Biochemist: The target is a DUF3606 domain-containing protein from Fluviicola: MIHDQINKPRVDIHSKTNISYWSSELKCSEEELLYCISKVGSSVIAIESYLHMNKSLLQVWSTRNIAI

The starting antibody Fv, numbered sequentially along each chain, is: VH: QVQLQQPGSELVRPGASVKLSCKASGYTVTEYMTHWVKQRPGQGLEWIGNIFPGVGLINYNEKFKRKATLTVDTSSNTAYMELSSLTSEDSAVYFCTVDFTKYWGQGTSVTVSS VL: DVVMTQTPLSLPVSLGDQASISCRSSQSLVSGDGDNYLHWYLQKPGQSPKLLIYKASNRASGVPDRFSGSGSGTDFTLKISRVEAEDLGVYFCSQALKSPRTFGGGTKLEIK

Co-folded model of the target and the binder:
Amino acid sequence: MIHDQINKPRVDIHSKTNISYWSSELKCSEEELLYCISKVGSSVIAIESYLHMNKSLLQVWSTRNIAI
Amino acid sequence: QVQLQQPGSELVRPGASVKLSCKASGYTVTEYMTHWVKQRPGQGLEWIGNIFPGVGLINYNEKFKRKATLTVDTSSNTAYMELSSLTSEDSAVYFCTVDFTKYWGQGTSVTVSS
Amino acid sequence: DVVMTQTPLSLPVSLGDQASISCRSSQSLVSGDGDNYLHWYLQKPGQSPKLLIYKASNRASGVPDRFSGSGSGTDFTLKISRVEAEDLGVYFCSQALKSPRTFGGGTKLEIK
């Protein structure tokens, strides 16, 4: 039980099945998942926190920095 | 101002390779995904793949995995696509785009001539 | 791969007409948080495609309000309330939920 709380899940960016699984679990697109990873690394907990605070900002970041 | 600059045309022989450039200005190429798209007359649009230097990842459409090689040169802020073992089926216009926004290169027309 | 089916393939109009283009996907494009990863592009003659509508209904920067997108899940519609000459070209829908990105076959908007 305590060992499991130390071992936090991470996204394997080189696994298509892992990218597909975690984008579905985190309720985002595969490309959005990769943008999160570029910002906070591959820890699922860090990505989830980032998405919770920043999902609309991710959309704005993609369009604002490159003006849609 | 955001721009992606591509050469207008390339004439190449069957069996050869060609390296297409996509020079970015107005943004840093390593911070975004650069996508490549193929368009043949009457064939619509096909996604070739993308390169995302920020996570060190290159994704290919399986159809193009043995045809295309994507790279980025950060010092020149330029993305590249190399097409190998060219055949007449590779004759097309090839576009680069950043994040599939309104910003696309003008396209490079590749003609494979026997 | 997610298959995108566009209708009609050709849409002849008179200037000032309303135009309507349909796009259907083989899989749902809605994510678990309710966003639809369906985008529309316009390719004018001799030009590259340009983003017109993102996430089914949001106009890209600089796109006039005569363009509107609607739909959810697998069935999507692009409408142009009053066609102008600058609107002529080929319209593509695309899905961005799953790799590889895929496109509809295109709809050519042209003068009768």

Structural biologist: Every structure and binding effect we discuss is computed, not measured.

Biochemist: Take heavy M33I with light Y37E. Heavy Met33 contacts target Glu31, Leu34 and Tyr35, while light Tyr37 touches target Ser29 and hydrogen-bonds to Glu32. How does predicted affinity change?

Structural biologist: It falls sharply, so the starting design remains the parent. No reliable complex emerges, but a glutamate beside target Glu32 may be repelled.

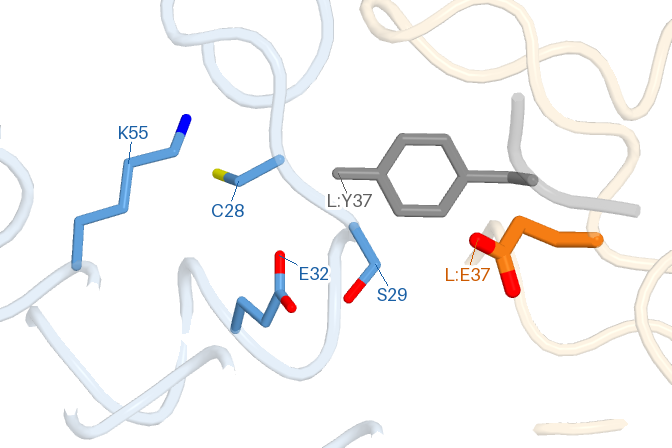
Light Y37E near target Ser29 and Glu32, with the old side chain gray, the new one orange and target residues blue. In every panel, a dashed line is a polar contact in that particular model; the text goes by what most predictions agree on, which may be fewer bonds.

Biochemist: Consider heavy Y103I with light Y54L. The heavy tyrosine rests on target Ile66, and the light one has no lasting contact. Which way does modelled binding move?

Structural biologist: It is predicted to stay about level, so the parent stands. Heavy Ile103 meets target Ala67, and light Leu54 reaches target Gln59 and Thr63, perhaps trading one modest set of contacts for another.

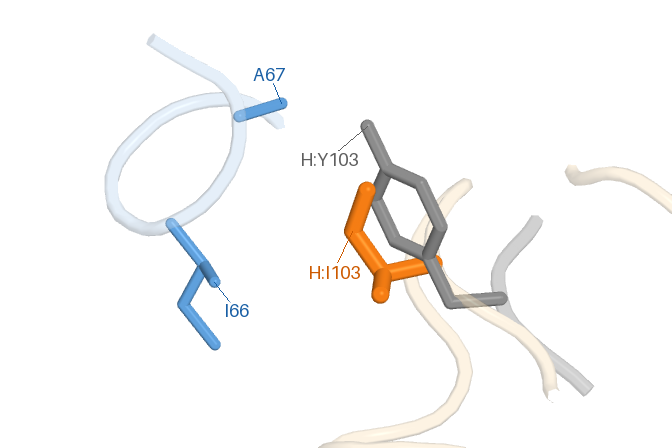
Heavy Y103I beside target Ile66 and Ala67.

Biochemist: Heavy T101I changes a residue grazing target Ile66, and light Y37K replaces the tyrosine bonded to target Glu32. Which is predicted to bind more tightly, mutant or parent?

Structural biologist: They look equivalent in the predictions, and the parent stays. The binder shifts, and light Lys37 forms a salt bridge with target Glu32 while light Lys55 loses its own. Those changes may cancel.

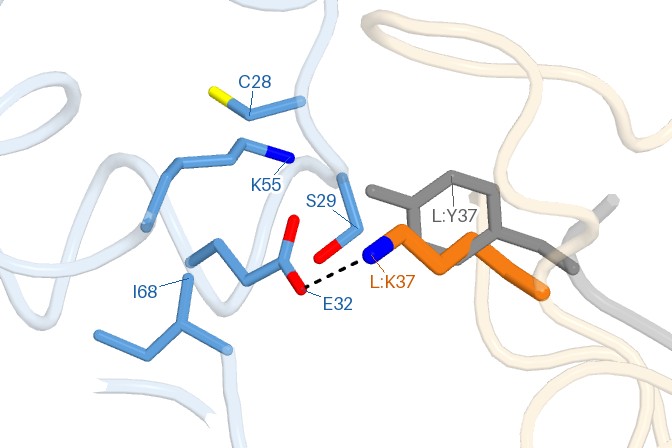
Light Y37K near target Ser29, Glu32 and Lys55.

Biochemist: Heavy Asp99 hydrogen-bonds to target Tyr35, and the backbone of light Ser99 to target Glu30. Would heavy D99G with light S99G hurt the modelled grip?

Structural biologist: No, predicted binding improves, and this becomes the parent. Heavy Gly99 has no persistent contact, light Gly99 keeps the backbone bond, and light Lys98 now leans on target Glu30. Shedding a negative charge near an acidic helix may help, though neither mutation is tested alone.

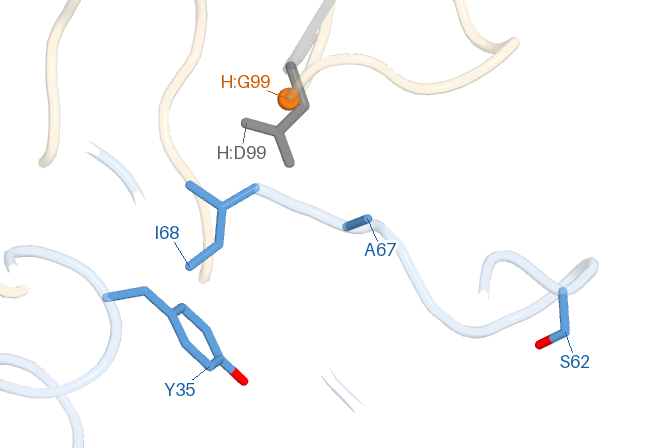
Heavy D99G with target Tyr35 and Ser62.

Biochemist: Now heavy G99T with heavy F100W. The glycine has no steady partner, while the phenylalanine contacts target Glu31, Trp61 and Ile68 and makes backbone bonds to Ala67 and Ile68. Is a gain or loss likely?

Structural biologist: A loss of affinity is predicted, so both are dropped. Heavy Trp100 spreads over target Glu31, Glu32, Tyr35, Leu58, Trp61 and Ser62, but without those backbone bonds. The added bulk may fit less well despite touching more.

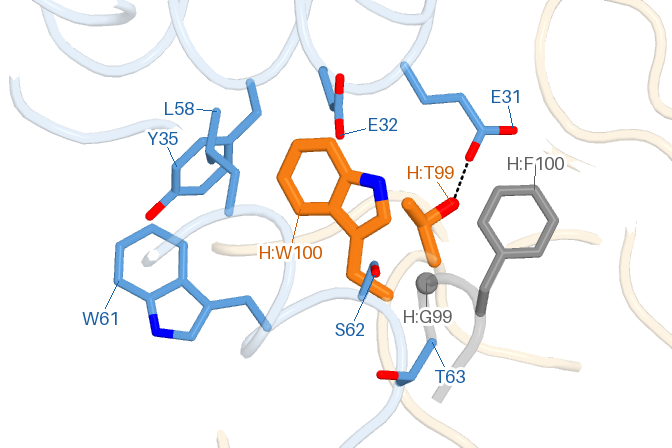
Heavy F100W and G99T among target Glu31, Tyr35 and Trp61.

Biochemist: How would computed binding shift with heavy L57E and heavy Y103R? The leucine lies against target Leu34, the tyrosine against target Ile66.

Structural biologist: It is expected to weaken greatly, and the parent stays. There is no trustworthy placement to inspect, but both mutations put charges at hydrophobic contacts, where stripping away water is probably costly.

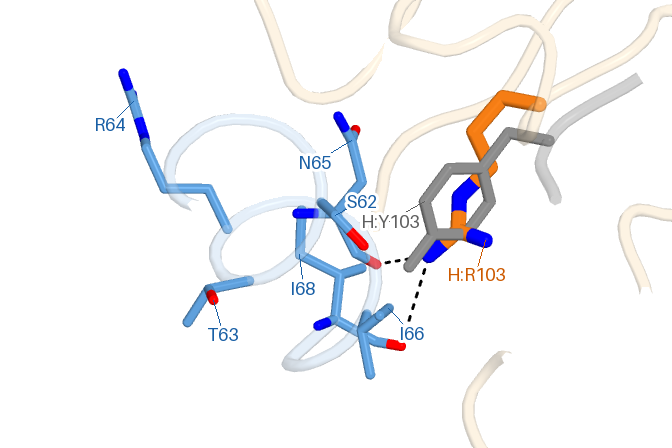
Heavy Y103R near target Arg64 and Ile66.

Biochemist: Light Tyr54 brushes target Gln59, and light Lys55 forms a salt bridge with target Glu32. What do light Y54R and K55Y do to predicted affinity?

Structural biologist: It drops steeply, so neither is kept. Light Arg54 meets target Thr63 and light Tyr55 meets target Gln59, while heavy Tyr103 leaves target Ile66. Losing the salt bridge plausibly contributes, since tyrosine cannot supply the charge.

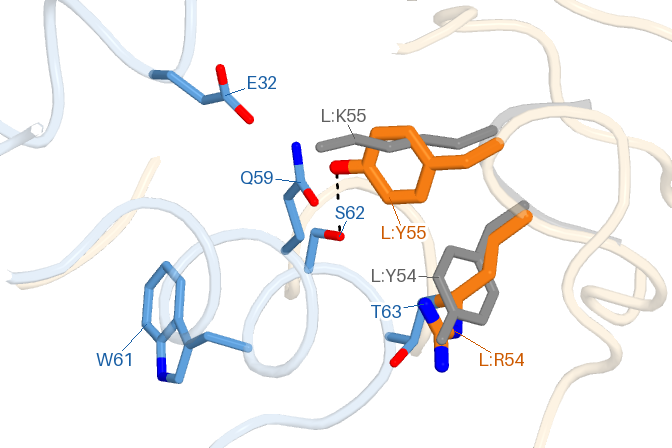
Light Y54R and K55Y with target Glu32, Gln59 and Thr63.

Biochemist: Heavy Tyr27 sits against target Ile66, and heavy Asn50 just reaches target Glu31. In which direction do heavy Y27E and N50H take modelled binding?

Structural biologist: No clear change is predicted, and the parent stands. Heavy Glu27 touches target Ala67, and heavy His50 stays marginal. Heavy Glu31 gains a salt bridge to target Lys39, possibly offset by heavy Tyr32 leaving target Tyr35.

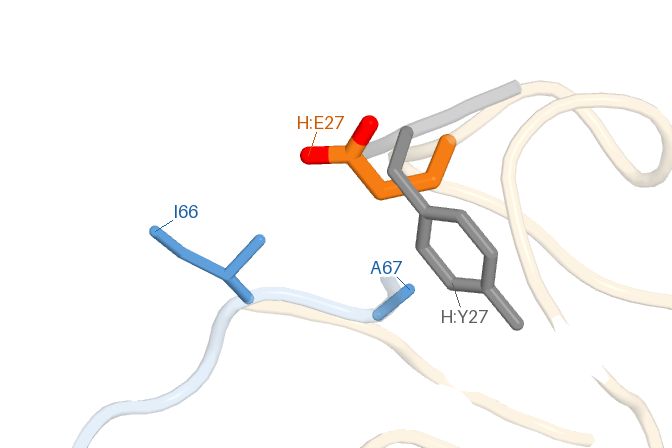
Heavy Y27E beside target Ile66 and Ala67.

Biochemist: Compare light D35Q plus light L97V with the parent. The aspartate hydrogen-bonds to target Gln59, and the leucine contacts target Ser29 and pairs backbones with Glu30. Which is expected to bind more tightly?

Structural biologist: The parent, by a wide predicted margin. The mutant has no dependable bound arrangement, so contacts cannot explain the loss.

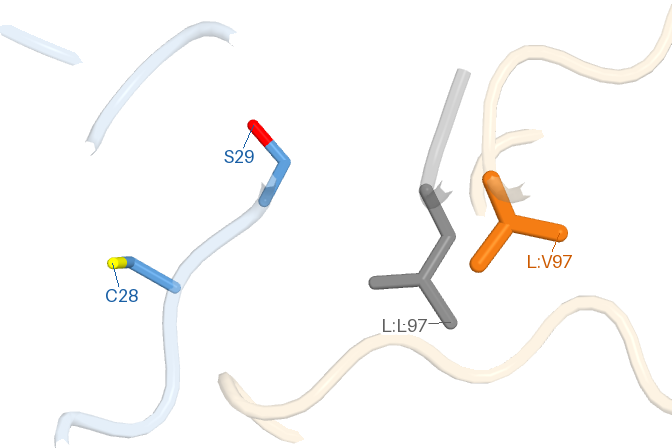
Light L97V near target Cys28 and Ser29.

Biochemist: Would heavy V55Q with light K98Y loosen the predicted grip? The valine nestles against target Ile37 and Ser38, the lysine against target Glu30.

Structural biologist: Yes, modelled binding is far weaker, and both are discarded. The complex is uncertain, but a polar amide may suit that largely hydrophobic patch poorly, and a positive charge beside target Glu30 is also gone.

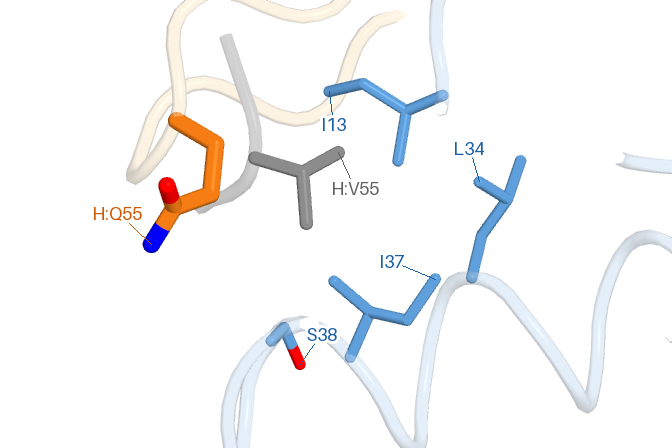
Heavy V55Q, laid onto the parent's pose, with target Ile13, Leu34, Ile37 and Ser38.

Biochemist: Take heavy G99N with light G99A. The heavy glycine has no regular contact, and the light one bonds through its backbone to target Glu30. Is affinity expected to rise or fall?

Structural biologist: Likely neither, as predicted affinity holds, and the glycines stay. Heavy Asn99 skims target Trp61 and Ser62, and light Ala99 keeps the bond, so glycine itself seems not to be essential.

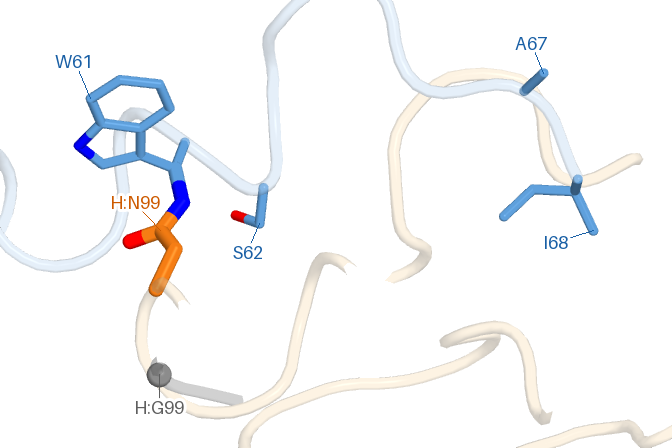
Heavy G99N near target Trp61 and Ser62.

Biochemist: Heavy Leu57 contacts target Leu34, and light Tyr37 still engages target Ser29 and Glu32. How would computed binding respond to heavy L57S with light Y37H?

Structural biologist: It is predicted to strengthen, making this the new parent. Heavy Ser57 only grazes target Leu34, and light His37 keeps target Ser29 without the Glu32 bond. However, heavy Val55 gains target Ile13 and Leu34, and light Ser31 gains target Cys28. The smaller side chains may together let their neighbours settle closer.

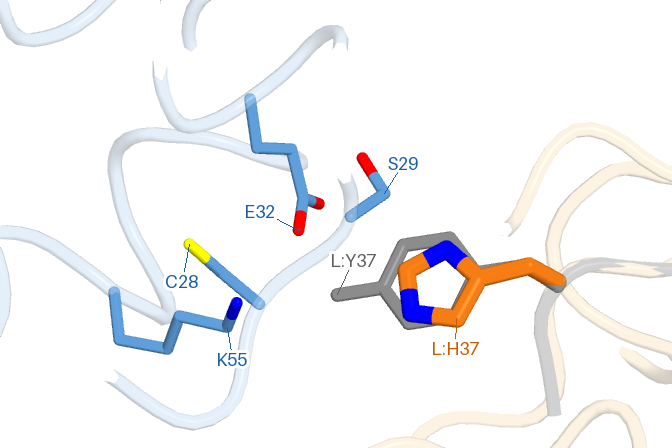
Light Y37H with target Cys28, Ser29 and Glu32.

Biochemist: What happens to predicted affinity with heavy V55P and light H37E? The valine touches target Ile13, Leu34, Ile37 and Ser38, and the histidine touches target Ser29.

Structural biologist: It falls a long way, so the parent stays. Heavy Pro55 retains only target Ser38, and light Glu37 sits close to target Glu32. Lost hydrophobic contact and charge repulsion could both contribute.

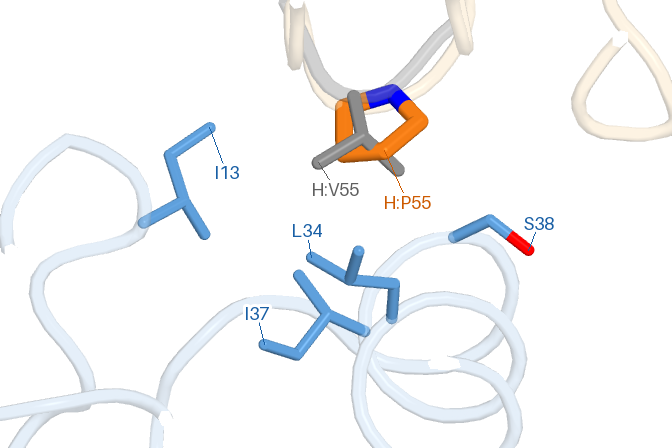
Heavy V55P with target Ile13, Leu34, Ile37 and Ser38.

Biochemist: Heavy Tyr32 contacts target Tyr35 and Ile66, while light Leu97 holds target Ser29 and the Glu30 backbone. Which way does modelled binding go with heavy Y32F and light L97R?

Structural biologist: Downward in the predictions, so neither carries forward. Heavy Phe32 trades target Ile66 for Trp61, and light Arg97 merely brushes target Ser23, Ser24 and Cys28. The missing backbone bond may be part of the cost.

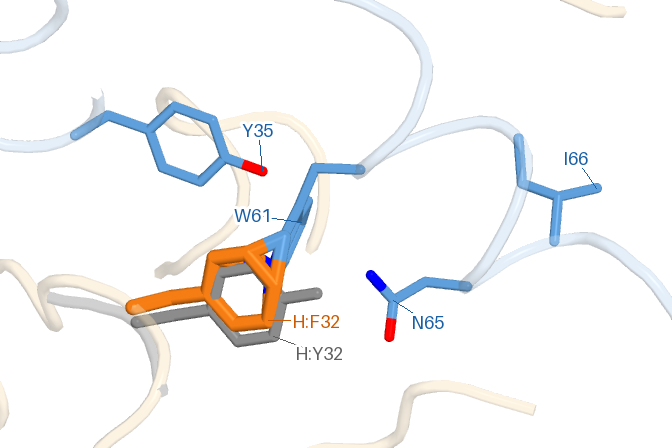
Heavy Y32F among target Tyr35, Trp61 and Ile66.

Biochemist: Which is predicted to bind more tightly, the parent or heavy Y103V with light A96Y? Heavy Tyr103 covers target Ile66 and Ala67, and light Ala96 hardly reaches target Ser29 and Glu31.

Structural biologist: The parent has the higher computed affinity, and it stays. Light Tyr96 rests on target Ser29, but heavy Val103 makes only glancing contact with target Ile66 and Ala67, perhaps because it is too short.

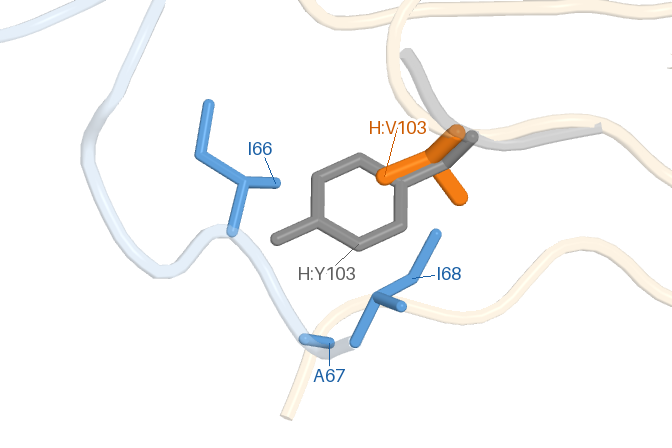
Heavy Y103V beside target Ile66, Ala67 and Ile68.

Biochemist: Heavy Y103T replaces that same tyrosine on target Ile66 and Ala67, and light G99D replaces the glycine bonded to target Glu30. Is the pair expected to hurt binding?

Structural biologist: Yes, predicted binding weakens greatly, and the parent stands. The binder shifts and heavy Thr103 loses steady contact. Light Asp99 makes backbone bonds to target Lys16 and Glu30, but its charge lies near that glutamate, which probably repels it.

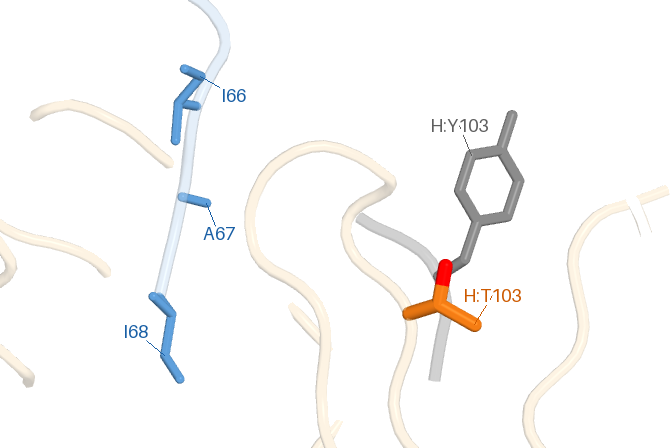
Heavy Y103T with target Ile66, Ala67 and Ile68.

Biochemist: Which design is best overall?

Structural biologist: The one carrying heavy L57S and D99G with light Y37H and S99G. Its predicted binding is far better than the starting design's, with moderate confidence in the interface. Its sequence is: VH: QVQLQQPGSELVRPGASVKLSCKASGYTVTEYMTHWVKQRPGQGLEWIGNIFPGVGSINYNEKFKRKATLTVDTSSNTAYMELSSLTSEDSAVYFCTVGFTKYWGQGTSVTVSS VL: DVVMTQTPLSLPVSLGDQASISCRSSQSLVSGDGDNHLHWYLQKPGQSPKLLIYKASNRASGVPDRFSGSGSGTDFTLKISRVEAEDLGVYFCSQALKGPRTFGGGTKLEIK

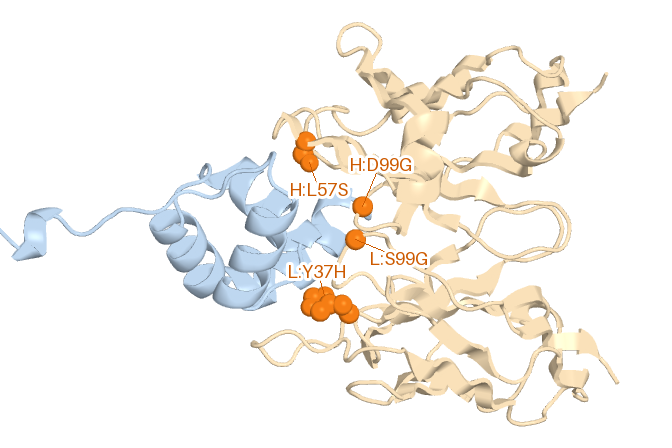
The final complex, with the target pale blue, the binder pale orange and side chains that differ from the start as orange spheres.

Biochemist: So what does this target want from a binder?

Structural biologist: The predictions favor positive or neutral partners for its acidic stretch. Light Arg101 and Lys55 form salt bridges with target Glu31 and Glu32 respectively, and light Lys98 lies against target Glu30. That glutamate also takes backbone bonds from light Leu97 and a small residue at light 99. Histidine appears to suit light 37.

On the hydrophobic surfaces, they favor heavy Met33, Phe52 and Val55 around target Leu34, heavy Tyr32 and Phe100 against target Tyr35, and a sizeable side chain such as tyrosine or isoleucine at heavy 103, by target Ile66 and Ala67. Small, uncharged residues seem to suit heavy 57 and 99.

They disfavor acids at light 37 or 99, short or charged residues at heavy 103, and the replacements tried for heavy Val55, light Lys55 and light Leu97. Because the mutations all come in pairs, each single-position preference remains an inference.